Biochemist: A phenylalanine sits in a loop between two helices of this plasmid stabilization protein from an unclassified Bacteroidota, and an antibody Fv is modelled against it.

The target sequence is MRIILRIKAQKSISDIAEYIENNGFPGTALSFIARIEKFTESLVIFPNKYPICRQQKFTKRSYRCAVFESDYIFVFKAVNNQLIIYNIIHSKRLK

The starting Fv is VH: QVQLLESGAVLARPGTSVKISCKASGFTSTNIAIHWVKQRPGQGLEWIGGNNLNSGFTMYDPKFQGRVTITADTSTSTVFMELSSLRSEDTAVYYCAREGITNYDYWGQGTLVTVSS VL: DIQMTQSPSSLSASVGDRVTITCKASQDISKFVSWYQQKPEKAPKSLIYYADNLEDGVPSRFSGSGSGTDYTLTISSLQPEDFATYYCLQLFNPPFTFGGGTKVEIK

This is the structural model for those sequences.
């Protein structure tokens, strides 16, 4: 299954990594990116185990929500042999 | 020239607090992440937590959260670790170390904290 | 939390011996492991970073290898100054955790 990061997801990863690096943890920023990559690969294995997002703007498009490290929500969809990651949102902003 | 210099050894009584320091000198940037590592006599190394000298952003091992406070004074390039409610198992050498990209590349000489009644 | 199981806990070896120390992580840590040498009453010294990169000034007899969960520090020909305790550290996910250490002693 091919992984596709939409522009919003790419920007979210970049913004989070920059925040961590700018607070002076460059090794932590690097390992965070590596953990994102590992989690994304895990989504490919069994994407349907994750629930449909409860927020109406995502439910209408059948997006799924996966929690990453308690604080982040991957908003994604698996279609046509592709895993499309729409966004990565901090859990406090999802309401 | 680049070094981390820790404060001197401390003898403390149970139930009190201790605050030790780590002064960074010779680094070209104030954007420095400093971590604290505990070593009990004859024992291994244990990560406590760390912070950024400039921003003050802090992380802790949950085992120490609530008893440890890590702070920084940017004007003196010094990071502090305060440990409260001291007990005998807190007797240890406490190292500060700088976070490199995928390592801890500079280490302080260690501060011995002895907790005795 | 990621556990780092380091083995052996101690070993006896002679000068010139090949020494192998292993660390096994409880999950894939993507080569985010570093190795340290500590002599009595001294601070740890960084030897290897990102699983297999030798720190500047560290002798070439030291090497690191591994991926996924399994990592190894090798000393190809042990020297008198190499008798020390060695630690691995995972820097993949907080809380960061050390292996239990390996004391290398004179046989």
């Amino acid at each position: 299954m091919r992984i596709i990061l939409r522009i919003k997801a790419q920007k979210s990863i970049s913004d989070i990594a920059e925040y961590i690096e700018n607070n002076g943890f460059p090794g932590t920023a690097l390992s965070f990116i590596a953990r994102i990559e590992k989690f994304t690969e895990s989504l490919v294995i069994f994407p349907n185990k994750y629930p449909i997002c409860r927020q109406q703007k995502f439910t209408k498009r059948s997006y799924r929500c996966a929690v990453f490290e308690s604080d982040y929500i991957f908003v994604f969809k698996a279609v046509n042999n592709q895993l499309i990651i729409y966004n990565i949102i901090h859990s406090k902003r999802l309401k | 020239q680049v070094q981390l210099l820790e404060s001197g050894a401390v003898l403390a009584r149970p139930g009190t607090s201790v605050k030790i320091s780590c002064k960074a000198s010779g680094f070209t940037s104030t954007n420095i992440a400093i971590h604290w590592v505990k070593q009990r006599p004859g024992q291994g190394l244990e990560w406590i937590g760390g912070n950024n000298l400039n921003s003050g952003f802090t992380m802790y091992d949950p085992k120490f959260q609530g008893r440890v406070t890590i702070t920084a004074d940017t004007s003196t390039s010094t990071v502090f670790m305060e440990l409260s409610s001291l007990r005998s198992e807190d007797t240890a050498v406490y190292y500060c170390a700088r976070e490199g990209i995928t390592n801890y590349d500079y280490w302080g000489q260690g501060t011995l904290v002895t907790v005795s009644s | 939390d990621i556990q780092m199981t380091q083995s052996p806990s101690s070993l006896s070896a002679s000068v010139g011996d090949r020494v192998t120390i292993t660390c096994k992580a409880s999950q894939d840590i993507s080569k985010f492991v570093s190795w340290y040498q500590q002599k009595p009453e001294k601070a740890p010294k960084s030897l290897i970073y990102y699983a297999d990169n030798l720190e500047d000034g560290v002798p070439s007899r030291f090497s690191g290898s591994g991926s996924g969960t399994d990592y190894t520090l090798t000393i190809s020909s042990l020297q008198p100054e190499d008798f020390a305790t060695y630690y691995c550290l995972q820097l993949f996910n907080p809380p960061f955790t050390f292996g239990g250490g390996t004391k290398v002693e004179i046989k």

Numbering each chain sequentially, how do they meet?

Structural biologist: That phenylalanine is target F25, surrounded by heavy-chain A33, H35, F57, M59 and E99. The light chain lies along the following helix, from target L30 to K38. Every structure and outcome here is computed, with no binding measured.

Biochemist: Is heavy-chain E99Y neutral for binding?

Structural biologist: No, it is predicted to be detrimental. The glutamate in CDR-H3 packs against target F25 and hydrogen-bonds to the backbone of G27 and T28. The mutant cannot be placed reliably, perhaps because tyrosine is too bulky to approach that backbone.

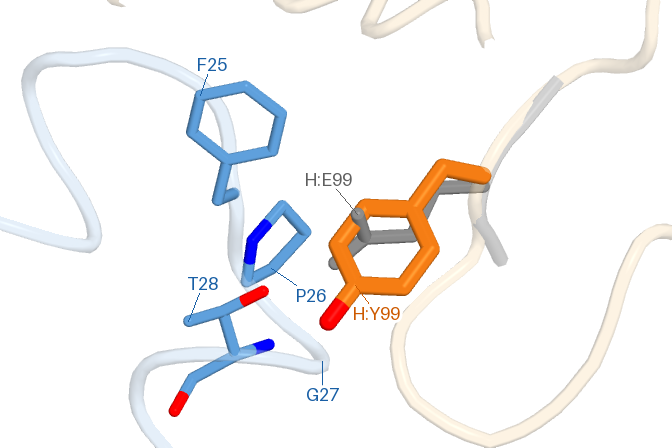
Heavy-chain E99Y is overlaid on the earlier pose, with the old side chain gray, the new one orange and target F25, P26, G27 and T28 blue. In every panel, a dashed line is a polar contact in that particular model; the text follows the consensus of the predictions, so the two can differ.

Biochemist: Does heavy-chain S55N make a stronger or weaker binder?

Structural biologist: A weaker one, by prediction. This CDR-H2 serine rests against target N23 and hydrogen-bonds to its backbone. Asparagine may be too long for that bond, though the mutant's pose is too uncertain to tell.

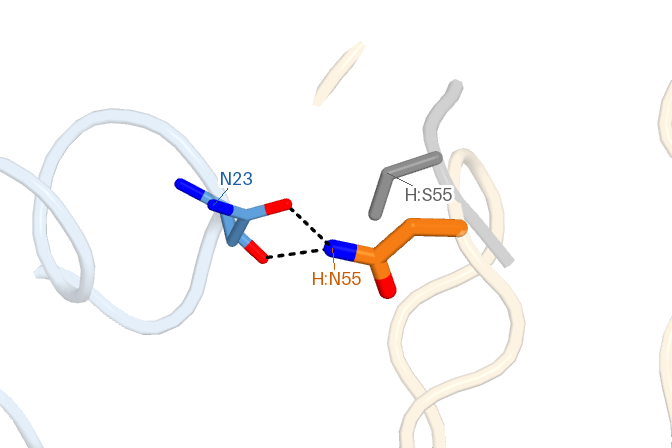
Heavy-chain S55N is shown with target N23.

Biochemist: Should we expect an improvement from heavy-chain F57E?

Structural biologist: No, expect no meaningful change. The CDR-H2 ring packs against target F25, while glutamate only grazes N23, G24 and F25. That ring seems dispensable here, and we keep the starting design.

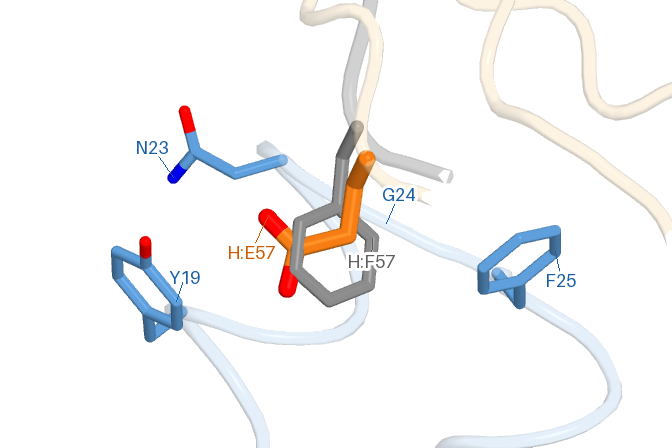
Heavy-chain F57E is shown with target Y19, N23, G24 and F25.

Biochemist: Is heavy-chain H35W/N52S with light-chain F92T a neutral combination?

Structural biologist: No, predicted binding declines. Heavy-chain H35 contacts target F25, and heavy-chain N52 contacts N23 and G24. Light-chain F92 lies against target A34 and R35, its backbone hydrogen-bonding to S31 and R35. No dependable pose emerges, and no single substitution can be blamed.

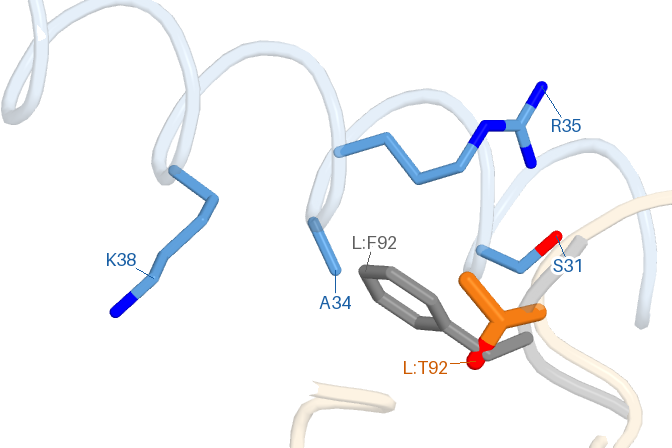
Light-chain F92T is shown with target S31, A34, R35 and K38.

Biochemist: Which describes heavy-chain T102I with light-chain F32W/F92Q, stronger or weaker?

Structural biologist: Weaker in the model, with an unresolved pose. Heavy-chain T102 only brushes target L30, but light-chain F32 covers L30, S31 and A34. Enlarging that ring while making light-chain F92 polar may spoil the fit along the helix.

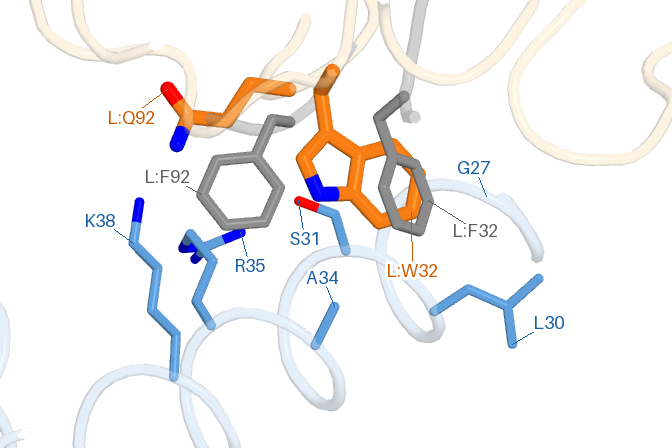
Light-chain F32W/F92Q is shown with target G27, L30, S31, A34, R35 and K38.

Biochemist: Would heavy-chain F57V/M59R with light-chain P94A improve things?

Structural biologist: Expect about the same binding. Valine and arginine both keep contact with target F25; the valine also meets N23, and the arginine hydrogen-bonds to T28. Alanine gives up the proline's faint contact with target R35. The new contacts bring no net gain, so the starting design stays.

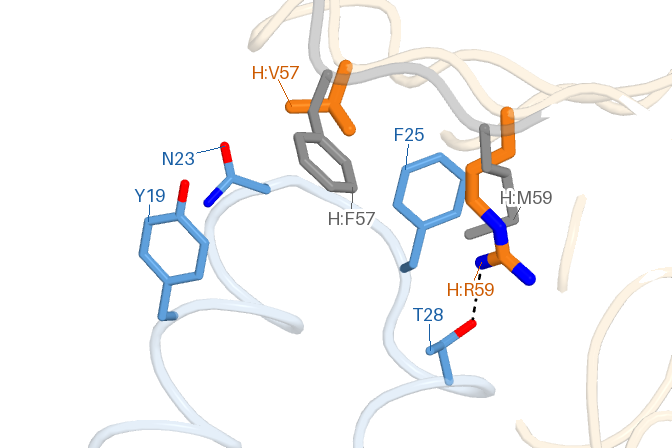
Heavy-chain F57V/M59R is shown with target Y19, N23, F25 and T28.

Biochemist: Is light-chain P94Y neutral?

Structural biologist: No, it is predicted to be highly beneficial. Where proline hardly reaches target R35, tyrosine packs against F25 and T28, and neighbouring light-chain N93 gains a hydrogen bond to target E69. The ring plausibly lets CDR-L3 complete the enclosure around F25. This becomes the best design so far.

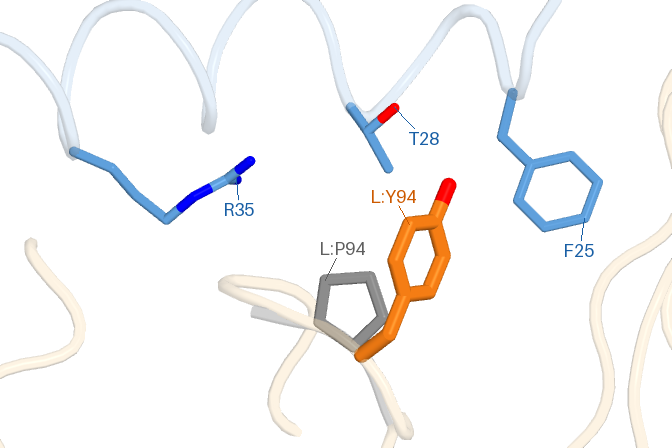
Light-chain P94Y is shown with target F25, T28 and R35.

Biochemist: Against that design, is light-chain F32Q stronger or weaker?

Structural biologist: Much weaker, as predicted. Glutamine in CDR-L1 keeps contact with target L30 and S31 but loses A34. Light-chain F92 picks up packing on target S31, yet light-chain N93 loses its bond to target E69 and light-chain Y94 leaves target T28. I infer that the phenylalanine helps seat the whole light chain on the helix.

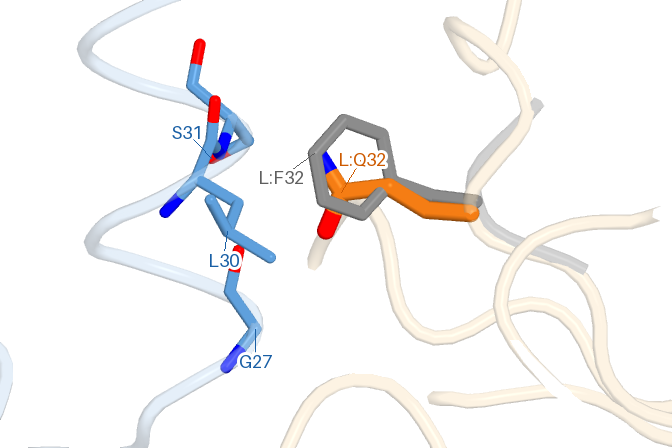
Light-chain F32Q is shown with target G27, L30 and S31, the old binder overlaid on the new pose.

Biochemist: Should we expect gains from heavy-chain E99N/G100R with light-chain F96Y?

Structural biologist: No, expect a steep decline. Heavy-chain E99 contacts target F25 and the G27 backbone, heavy-chain G100 has no lasting contact, and light-chain F96 packs against target T28. Exchanging an acid and a glycine for an amide and a large cation remodels CDR-H3 considerably, but without a trustworthy pose the cause stays open.

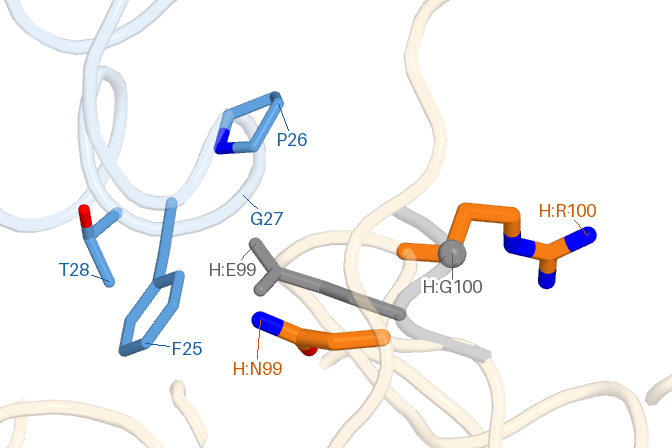
Heavy-chain E99N/G100R is overlaid on the earlier pose beside target F25, P26, G27 and T28.

Biochemist: Is heavy-chain N52T/F57M/M59Y a neutral change?

Structural biologist: No, the prediction is unfavorable. Threonine shifts the backbone hydrogen bond from target G24 to N23, methionine trades target G24 for Y19, and all three new side chains touch F25. Heavy-chain N31, A33 and E99 find new backbone bonds, but heavy-chain S55 loses its bond to target N23 and heavy-chain H35 leaves target F25. The rearranged grip apparently suits the loop less well.

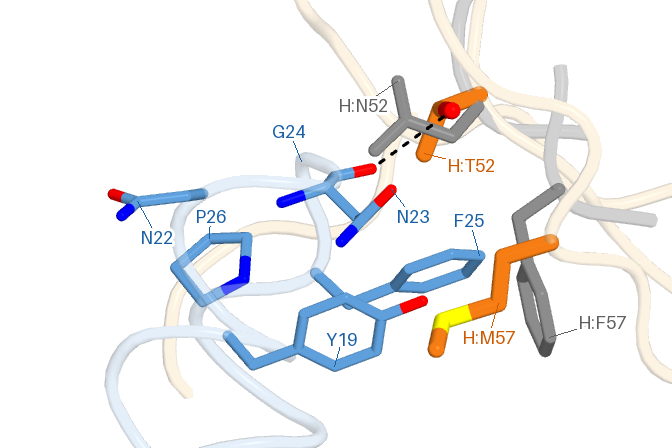
Heavy-chain N52T/F57M is shown with target Y19, N22, N23, G24, F25 and P26.

Biochemist: And heavy-chain E99N alone, stronger or weaker?

Structural biologist: Far weaker in the prediction, with no convincing pose. Asparagine is shorter and uncharged, so in these surroundings it may fail to replace the glutamate's packing on target F25 and its bond to the G27 backbone.

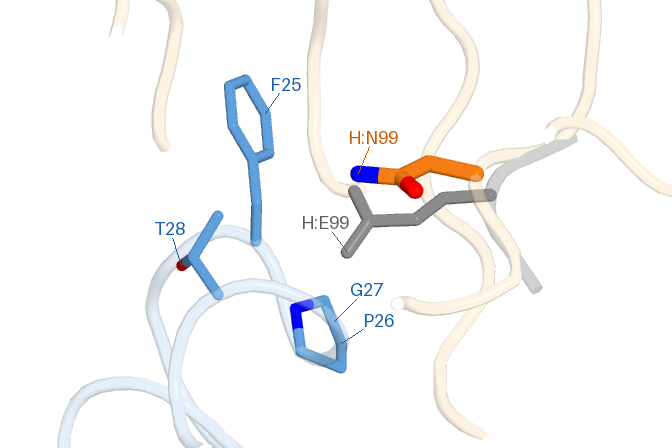
Heavy-chain E99N is overlaid on the earlier pose beside target F25, P26, G27 and T28.

Biochemist: If we introduce heavy-chain E99N with light-chain S30A/F96Y, should binding improve?

Structural biologist: Yes, improvement is expected, and all three substitutions enter the best design so far. The asparagine now packs against target P26 and hydrogen-bonds to its backbone, and heavy-chain A33 also gains P26. Light-chain A30, like the serine, skims target A34 and K38, while light-chain Y96 only brushes target F25 and T28, loosening the old packing on T28.

Biochemist: Is anything else given up?

Structural biologist: Heavy-chain N31 and light-chain F92 lose hydrogen bonds to target E21 and S31, respectively, and light-chain Y94 leaves target T28. The asparagine evidently depends on one or both light-chain substitutions, though their slight contacts don't explain how.

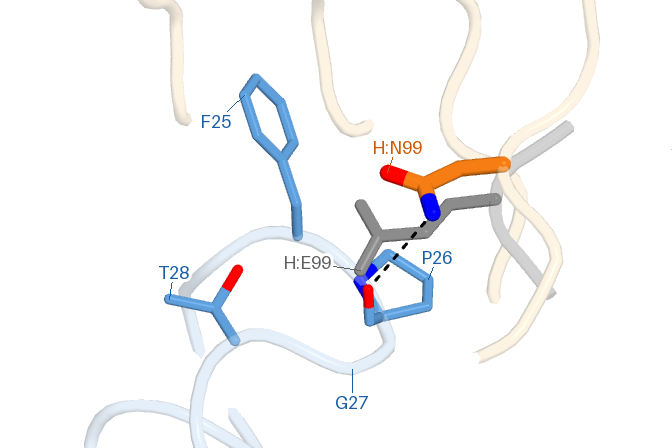
Heavy-chain E99N is shown with target F25, P26, G27 and T28.

Biochemist: From there, is heavy-chain N99P with light-chain F32L/F92S neutral?

Structural biologist: No, it is predicted to be severely detrimental, and the pose is uncertain. Proline has no amide side chain to bond with the target P26 backbone, and the light chain loses the rings covering target L30, S31, A34 and R35. Any of these could contribute.

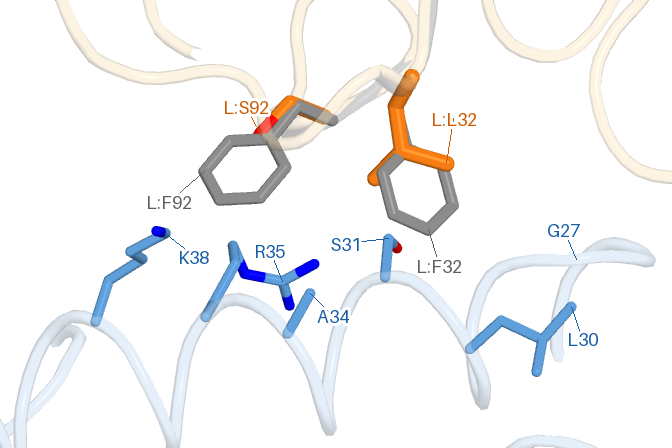
Light-chain F32L/F92S is overlaid on the earlier pose beside target G27, L30, S31, A34, R35 and K38.

Biochemist: Is the heavy-chain G100R mutant stronger or weaker?

Structural biologist: Much weaker, the model suggests, and it finds no reliable placement. Glycine just grazes target P26. There may be no room for arginine, or CDR-H3 may need glycine's backbone freedom. This could also account for the earlier decline with the same arginine.

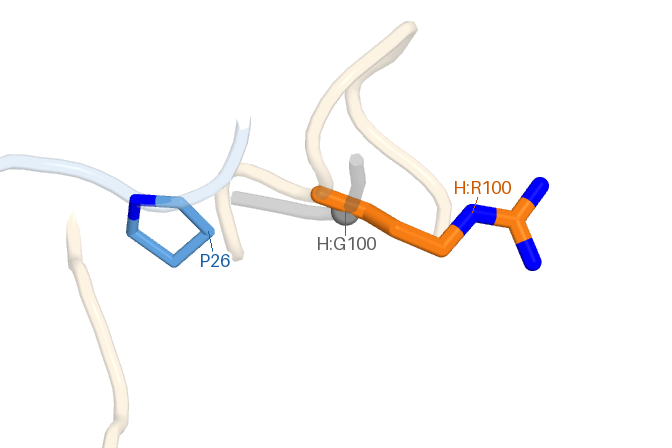
Heavy-chain G100R is overlaid on the earlier pose beside target P26.

Biochemist: Should heavy-chain H35D/N51G/I101Y improve binding?

Structural biologist: No, expect a large drop. Heavy-chain H35 packs against target F25, which heavy-chain N51 lightly touches, and heavy-chain I101 skims target P26, G27 and L30. Burying a charge beside F25 could be costly, but three substitutions and a doubtful pose leave that unproven.

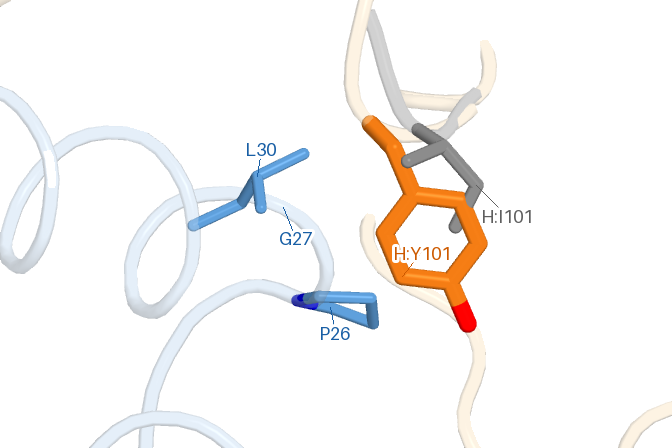
Heavy-chain I101Y is shown with target P26, G27 and L30.

Biochemist: Is heavy-chain G50V neutral?

Structural biologist: No, predicted binding falls sharply, with no settled pose. This CDR-H2 glycine makes only glancing contact with target F25. Its lack of a side chain probably leaves space for the ring, which a branched valine would take up.

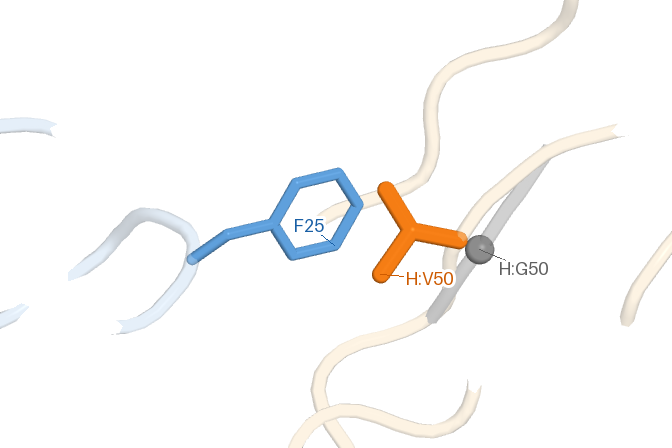
Heavy-chain G50V is overlaid on the earlier pose beside target F25.

Biochemist: What about heavy-chain A33W, stronger or weaker?

Structural biologist: Far weaker, by prediction. The CDR-H1 alanine packs directly against target P26. A large indole there would probably push the loop away, although the mutant's placement is unreliable.

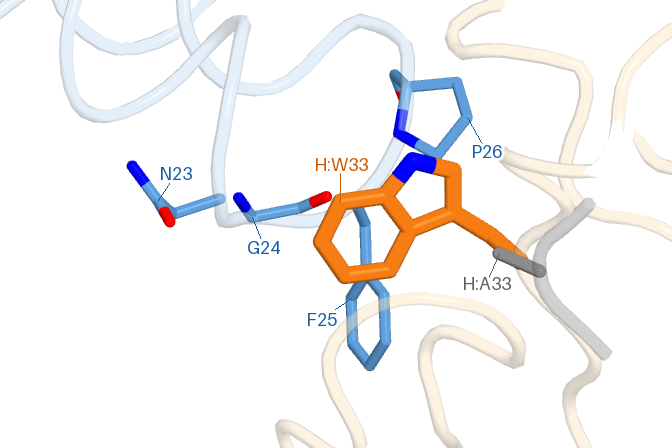
Heavy-chain A33W is overlaid on the earlier pose beside target N23, G24, F25 and P26.

Biochemist: Would heavy-chain I32L/Y104F with light-chain Y94F be an improvement?

Structural biologist: Yes, a gain is expected, and all three are kept. Neither heavy-chain position holds a steady target contact, before or after. Light-chain F94 packs against target F25 as the tyrosine does, so the hydroxyl appears unnecessary. The contacts don't explain the gain or single out a substitution.

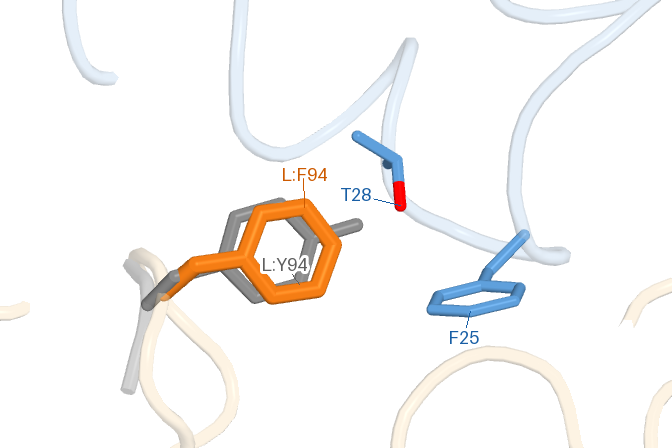
Light-chain Y94F is shown with target F25 and T28.

Biochemist: Which design is best overall?

Structural biologist: That last mutant, carrying heavy-chain I32L/E99N/Y104F and light-chain S30A/P94F/F96Y. It is predicted to bind far better than the start, with a confidently modelled interface.

Its sequence is VH: QVQLLESGAVLARPGTSVKISCKASGFTSTNLAIHWVKQRPGQGLEWIGGNNLNSGFTMYDPKFQGRVTITADTSTSTVFMELSSLRSEDTAVYYCARNGITNFDYWGQGTLVTVSS VL: DIQMTQSPSSLSASVGDRVTITCKASQDIAKFVSWYQQKPEKAPKSLIYYADNLEDGVPSRFSGSGSGTDYTLTISSLQPEDFATYYCLQLFNFPYTFGGGTKVEIK

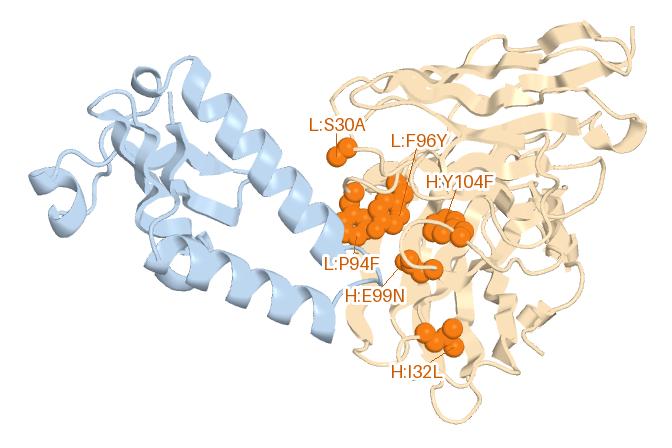
The final complex shows the target in pale blue and the binder in pale orange, with side chains that differ from the start as orange spheres.

Biochemist: So what does this target want from a binder?

Structural biologist: The predictions favor enclosing target F25, with an aromatic ring at light-chain 94 joining heavy-chain H35, F57 and M59, although heavy-chain 57 is forgiving. They favor small residues at heavy-chain 33, 50 and 100, leaving room for target F25 and P26. The loop's backbone suits compact polar partners: heavy-chain N52, S55 and N99, the last helping only alongside light-chain A30/Y96 among these mutants.

Along the helix, they favor phenylalanine at light-chain 32, and the best design retains light-chain F92 against target A34 and R35, light-chain D28 in a salt bridge with target K38, and light-chain N93 bonded to target E69. Avoid crowding the loop, stripping the light chain of its rings, or assuming that a substitution behaves the same in every background.